User: The target is a DUF7793 domain-containing protein from Flavobacteriales: MFFVEMPLIEHNKFSIDLIDNNFISLVINEGETIEAEDIHEIYAGYKLLVGENDYVVAVYANPFSSMSKKAREIAANEYSSPKRRKVALISNNLSHVIILSFFMNVNRPKTPIKIFKNEADAHAWLRT

The starting nanobody, numbered sequentially along its chain, is: EVQLVESGGGLVQAGGSLRLSCVASGITFNSKFSAWYRQPPGNERDWVATIYKDKTAYADSVKGRFTVSRDNAKNTLYLQMNSLEPEDTATYYCWDTREYIWGQGTLVTVSS

A model of the two together, with the target as the first chain:
Amino acid sequence: MFFVEMPLIEHNKFSIDLIDNNFISLVINEGETIEAEDIHEIYAGYKLLVGENDYVVAVYANPFSSMSKKAREIAANEYSSPKRRKVALISNNLSHVIILSFFMNVNRPKTPIKIFKNEADAHAWLRT
Amino acid sequence: EVQLVESGGGLVQAGGSLRLSCVASGITFNSKFSAWYRQPPGNERDWVATIYKDKTAYADSVKGRFTVSRDNAKNTLYLQMNSLEPEDTATYYCWDTREYIWGQGTLVTVSS
């Protein structure tokens, strides 16, 4: 279970915070599906926290969390940006592996995205 | 049903100031995120400022000169623009994340 106490940005489905300068954490709450309108709020949150700087994101995906087809389309197309250098998905869940595989093959986002079972490996990769 | 209406634009000399307003109907600005964007003539729409509760962020080009704020009682988003430069010339749009909607825009022209 991933969660952040008193995050900078709090929503009933997710929270967004800074791990370090231009290093964002996104925690998706257990059982929640990220919909199209949530994507708009997530990227508004990124803009609030990092402005126009290059940045990386650690996405902590709790059990039974998911992302709708429309949300994936918006994330890959409308919010494509070279400023988002890398995204690490942190999860031990097979469903998240399947979702990421589908996202990479169908929506073909420009940002490098990798899934990791543990935080340390994800953070090491995000800092490279 | 949901509508955002920008106003306060006009012609101003470089170094001058303007205050833009965006009045919402059909929603309330006590939502989580609101923003100002601008579209310079012949260019794409650029981010200007975002407000979330008591937190604000600004594009590098406007930091220290522009201030975003909200008045929940009037359901109005504001952009105070000081020390205006010719490169600030653009149509300014307000934006709300919950409905993912844009206003019609208000034109700001800054002459040298």

Reply: All structures and binding changes here come from computer predictions, with nothing measured in the lab.

User: What do Lys55Leu in CDR2 and Thr97Val in CDR3 do?

Reply: They give a predicted gain and become the parent. Leu55 rests against the target's Leu48, as lysine did, but without a charge. Thr97 touched only the target's Glu41, whereas Val97 also meets His40 and Ala44. Both edits plausibly improve nonpolar packing, though their shares cannot be separated.

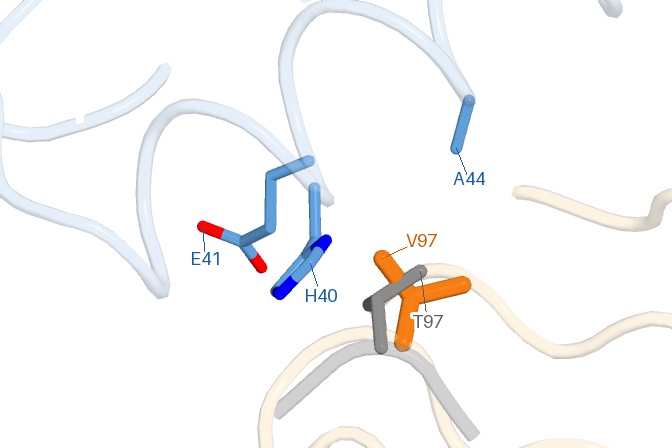
Thr97Val beside target His40, Glu41 and Ala44, with the old side chain gray, the new one orange and the target's residues blue. Each close-up shows one of several predicted models, with close polar atoms joined by dashes; the text follows the consensus of the predictions, so the two can differ.

User: What about Val97Tyr with Arg98Met, both in CDR3?

Reply: The predicted loss is large. Tyr97 keeps the target's Ala44 but gives up His40 and Glu41, perhaps because the ring is too bulky. Met98 only grazes Glu41 and lacks the positive charge arginine held near the target's Glu37 and Glu41. Either edit could be responsible.

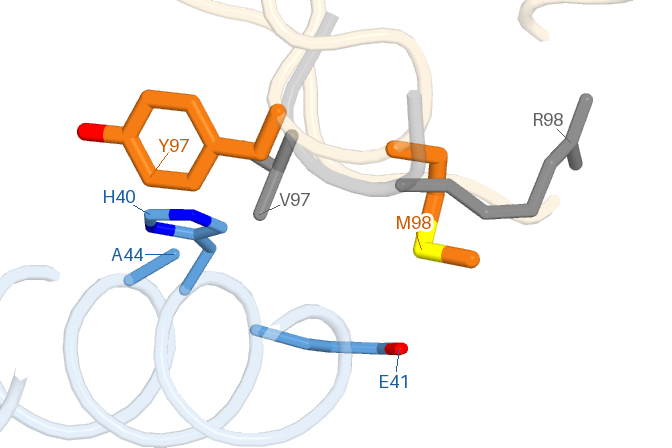
Val97Tyr and Arg98Met with target His40, Glu41 and Ala44.

User: And Tyr52Arg with Leu55Ala in CDR2?

Reply: That pair brings a large predicted loss, with no reliable binding pose. In the parent, Tyr52 lies against the target's Ile9 and Leu48 and hydrogen-bonds to the backbone of Glu10. Arginine would put a charge on that hydrophobic patch, while alanine would cover less of Leu48.

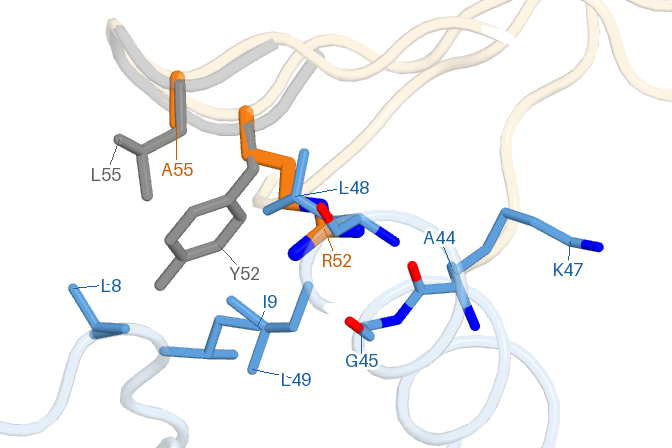
Tyr52Arg and Leu55Ala, laid onto the parent's pose, near target Leu8, Ile9 and Leu48.

User: How does Phe33Gly in CDR1 fare alongside Tyr52Leu?

Reply: Predicted binding falls sharply, and the variant cannot be placed with confidence. The parent's Phe33 covers the target's Ile9, Ala44, Gly45 and Leu48. Glycine offers no side chain to do that, and Leu52 removes the second ring from the same patch.

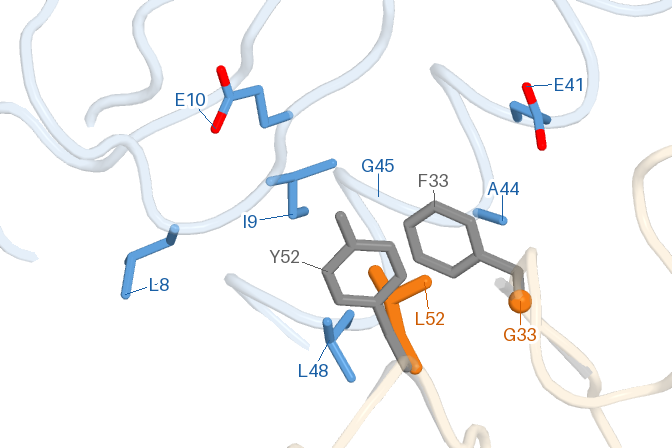
Phe33Gly and Tyr52Leu, laid onto the parent's pose, with target Ile9, Glu10, Ala44, Gly45 and Leu48.

User: Suppose CDR1 takes Lys32Val and Phe33Gln.

Reply: The result is a large predicted loss, without a dependable pose. Lys32 only brushes the target's Glu10, His11 and Glu41, so replacing the well-packed Phe33 with a polar amide is the likelier cause, though this pair cannot establish that.

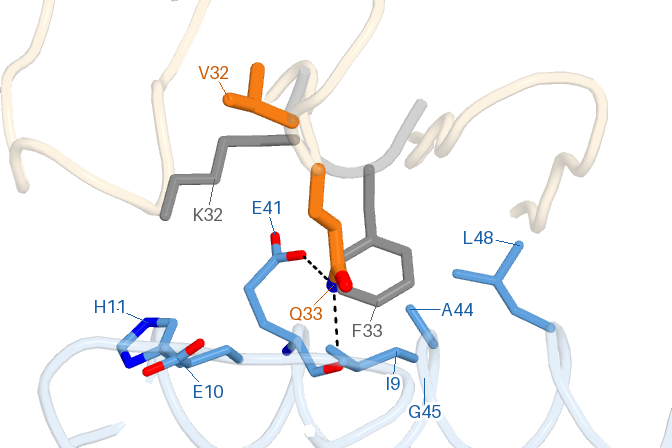
Lys32Val and Phe33Gln with target Ile9, Glu10, His11, Ala44 and Leu48.

User: What does Tyr52Leu do alone?

Reply: It is enough for a large predicted loss. Leucine still touches the target's Ile9 and Leu48, but the hydrogen bond to the Glu10 backbone disappears. Hydrophobic contact seems insufficient here: tyrosine supplies both a broad ring and a hydroxyl at its tip.

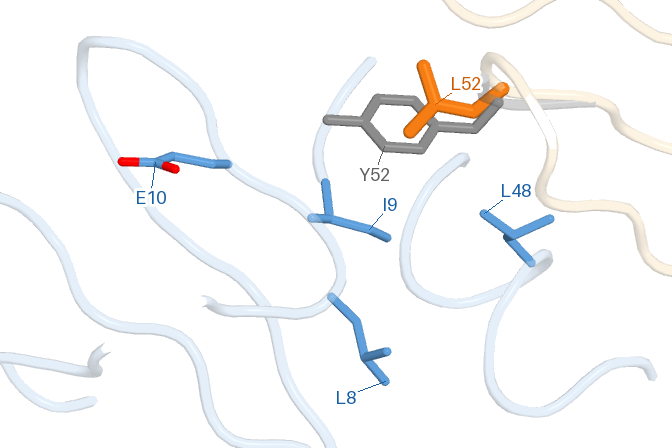
Tyr52Leu with target Leu8, Ile9, Glu10 and Leu48.

User: What happens with Ala57Asn in CDR2?

Reply: There is a predicted gain, and this variant becomes the parent. Asn57 keeps alanine's contact with the target's Leu48 and adds a hydrogen bond to its backbone. Near the end of a helix, as here, backbone carbonyls often lack partners, which may be why a short amide helps.

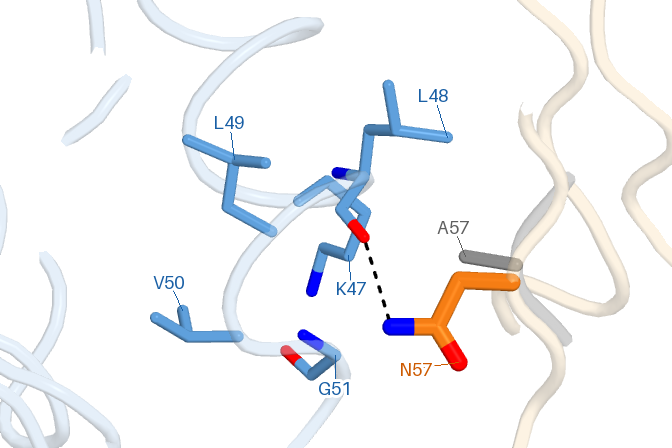
Ala57Asn beside the target stretch from Lys47 to Gly51, including Leu48.

User: And Lys53Arg, in the same loop?

Reply: Predicted binding is essentially unchanged, so the parent stays. Lys53 has no consistent contact with the target, and arginine merely skims its Glu10. Keeping the same charge at the rim apparently matters little.

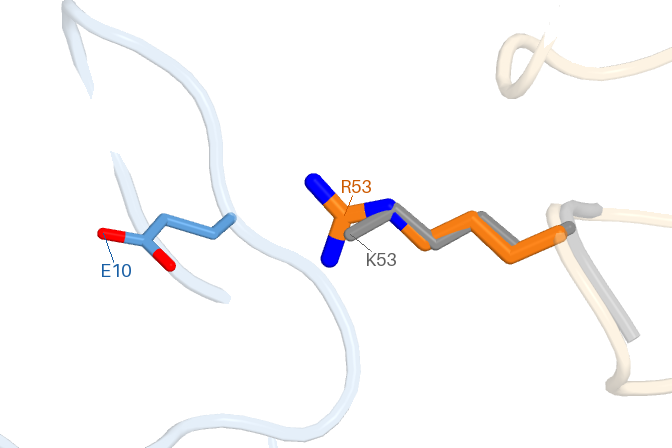
Lys53Arg near target Glu10.

User: What does Phe33Gln do by itself?

Reply: A large predicted loss follows. Glutamine hydrogen-bonds to the backbone of the target's Glu41 and Gly45 and still touches Ala44, but it loses the ring's packing on Ile9 and Leu48. New hydrogen bonds apparently cannot repay that lost hydrophobic cover.

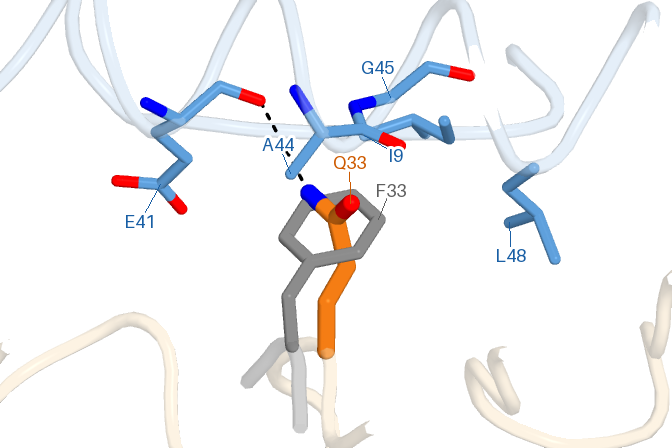
Phe33Gln with target Ile9, Glu41, Ala44, Gly45 and Leu48.

User: How about Tyr52Lys?

Reply: It produces a large predicted loss and leaves the pose uncertain. Lysine can donate hydrogen bonds, but its flexible, charged chain is probably a poor substitute for a flat ring against the target's Ile9 and Leu48.

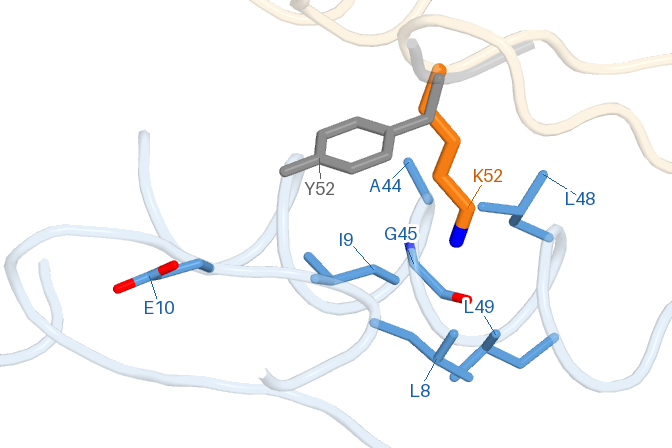
Tyr52Lys, laid onto the parent's pose, near target Ile9, Glu10 and Leu48.

User: And Tyr52Phe together with Leu55Gln?

Reply: The predicted loss is large, and no trustworthy pose emerges. Phenylalanine keeps the ring but lacks the hydroxyl to bond with the target's Glu10 backbone. Glutamine makes position 55 polar where this parent's leucine touches the target's Leu8 and Leu48. With both changed, the hydroxyl's own worth stays unresolved.

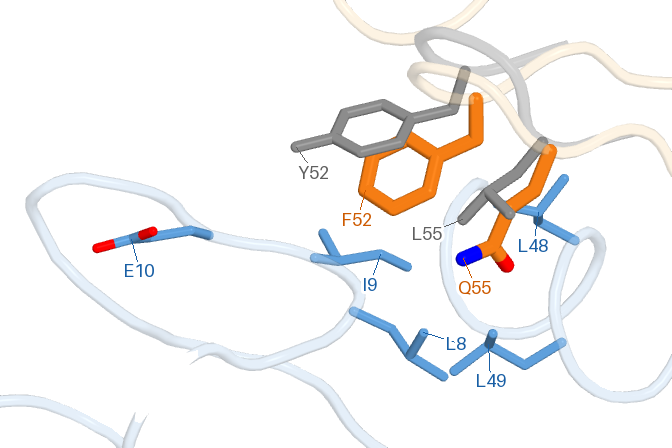
Tyr52Phe and Leu55Gln, laid onto the parent's pose, with target Leu8, Ile9, Glu10 and Leu48.

User: What comes of Leu55Val?

Reply: Modest as the edit looks, it causes a large predicted loss. Valine keeps the target's Leu48 but trades Leu8 for Pro7. Being shorter and branched next to the backbone, it may fail to span the two target leucines, although this small contact shift hardly explains so big a drop.

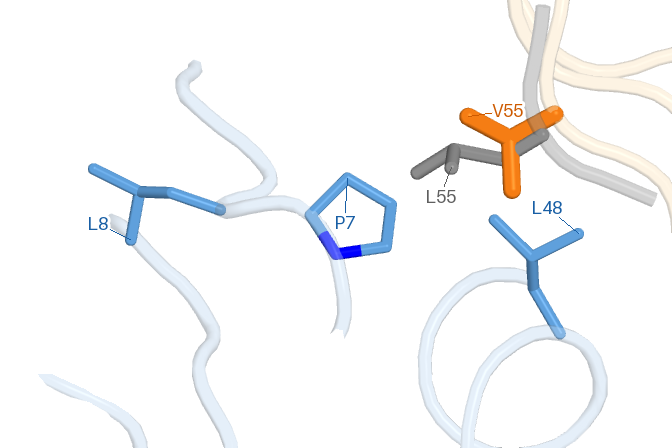
Leu55Val with target Pro7, Leu8 and Leu48.

User: How do Tyr52Arg and Leu55Ala fare now that the parent has Asn57?

Reply: Again they bring a large predicted loss, with no settled pose. Asn57 apparently cannot compensate for removing both the tyrosine that bonds to the target's Glu10 and the leucine that meets its Leu8 and Leu48.

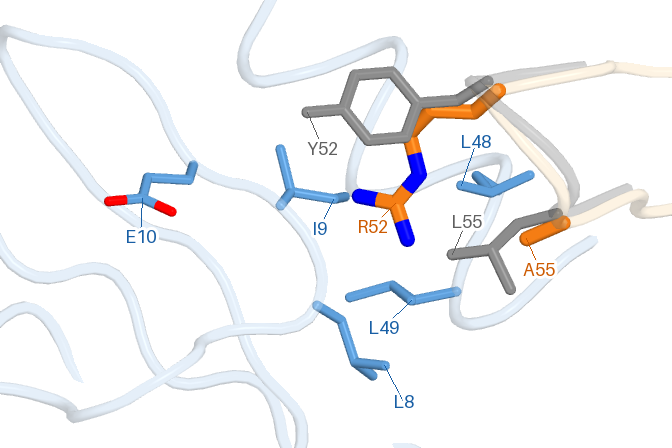
Tyr52Arg and Leu55Ala, laid onto the parent's pose, with target Leu8, Ile9, Glu10 and Leu48.

User: What about Leu55Asp with Tyr100Ser in CDR3?

Reply: Together they give a steep predicted loss, and the binder's placement is unclear. Aspartate would set a negative charge beside the target's Leu8 and Leu48. Serine is probably too short to replace Tyr100, which leans on the target's His40 and hydrogen-bonds to Glu78. Either could account for the drop.

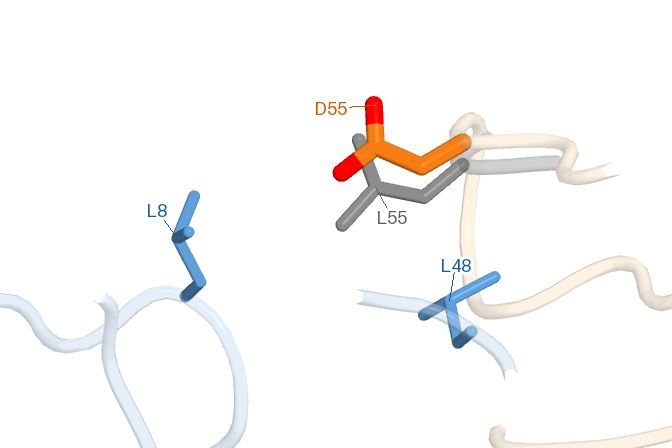
Leu55Asp, laid onto the parent's pose, near target Leu8 and Leu48.

User: And Ser34Gln in CDR1 with Glu99Asn in CDR3?

Reply: This variant shows a predicted gain and becomes the parent. Neither position steadily touches the target, before or after. Instead, the binder's Arg98 gains packing and a hydrogen bond with the target's His11, plus contact with Glu37, while the binder's Trp95 leaves target Ala44. The edits may reposition CDR3, and removing a negative charge may suit this acidic area, but neither edit is isolated.

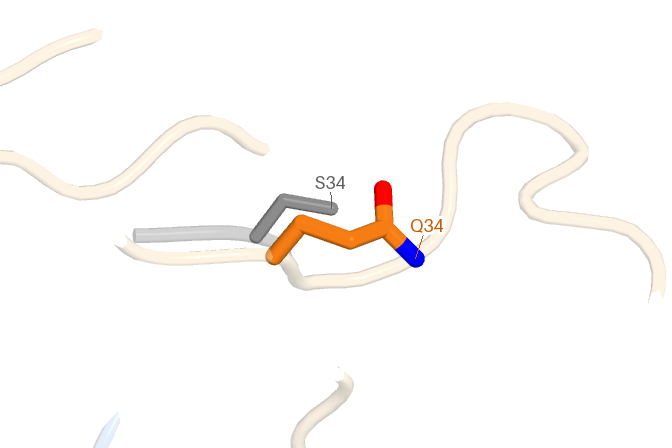
Ser34Gln, with no target residue close enough to be drawn.

User: What do Phe33Ala and Tyr100Arg do?

Reply: They lead to a large predicted loss. Ala33 makes no steady target contact, abandoning the patch that phenylalanine covered. Arg100 touches and hydrogen-bonds to the target's His40, but tyrosine's link to Glu78 is gone, and the binder's Arg98 lets go of target His11. Phe33Ala is a likely contributor, given Phe33Gln, but the cost of Arg100 alone is unknown.

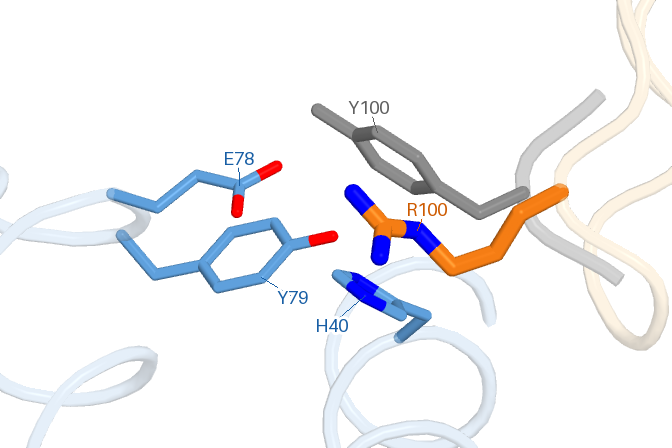
Tyr100Arg with target His40, Glu78 and Tyr79.

User: Which design is best overall?

Reply: It is the one carrying Ser34Gln, Lys55Leu, Ala57Asn, Thr97Val and Glu99Asn, with a large predicted gain over the start and a confidently modelled interface: EVQLVESGGGLVQAGGSLRLSCVASGITFNSKFQAWYRQPPGNERDWVATIYKDLTNYADSVKGRFTVSRDNAKNTLYLQMNSLEPEDTATYYCWDVRNYIWGQGTLVTVSS

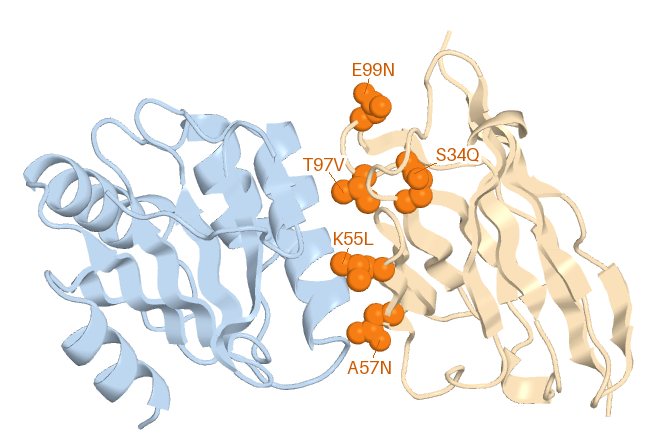
The whole final complex, with the target pale blue, the binder pale orange and side chains that differ from the start as orange spheres.

User: So what does this target want from a binder?

Reply: The predictions favor hydrophobic cover over the target's Leu8, Ile9, Ala44, Gly45 and Leu48. The binder provides it with an aromatic Phe33, a Tyr52 that also bonds to the target's Glu10 backbone, and the reach of Leu55. At the edge, a short amide at binder position 57 adds a hydrogen bond to the backbone of target Leu48.

In CDR3, the favored design has a compact Val97 against the target's His40, Glu41 and Ala44. Its Arg98 bonds to target His11 and forms salt bridges with Asp38 and Glu41, while its Tyr100 reaches target His40 and Glu78. These preferences are less certain, since each position was edited only in pairs. The framework's Trp47 and Thr50 also pack on the target but were never varied.

The predictions argue against small or polar replacements for Phe33, replacing Tyr52, or shortening Leu55, even when the substitute stays hydrophobic or makes new hydrogen bonds.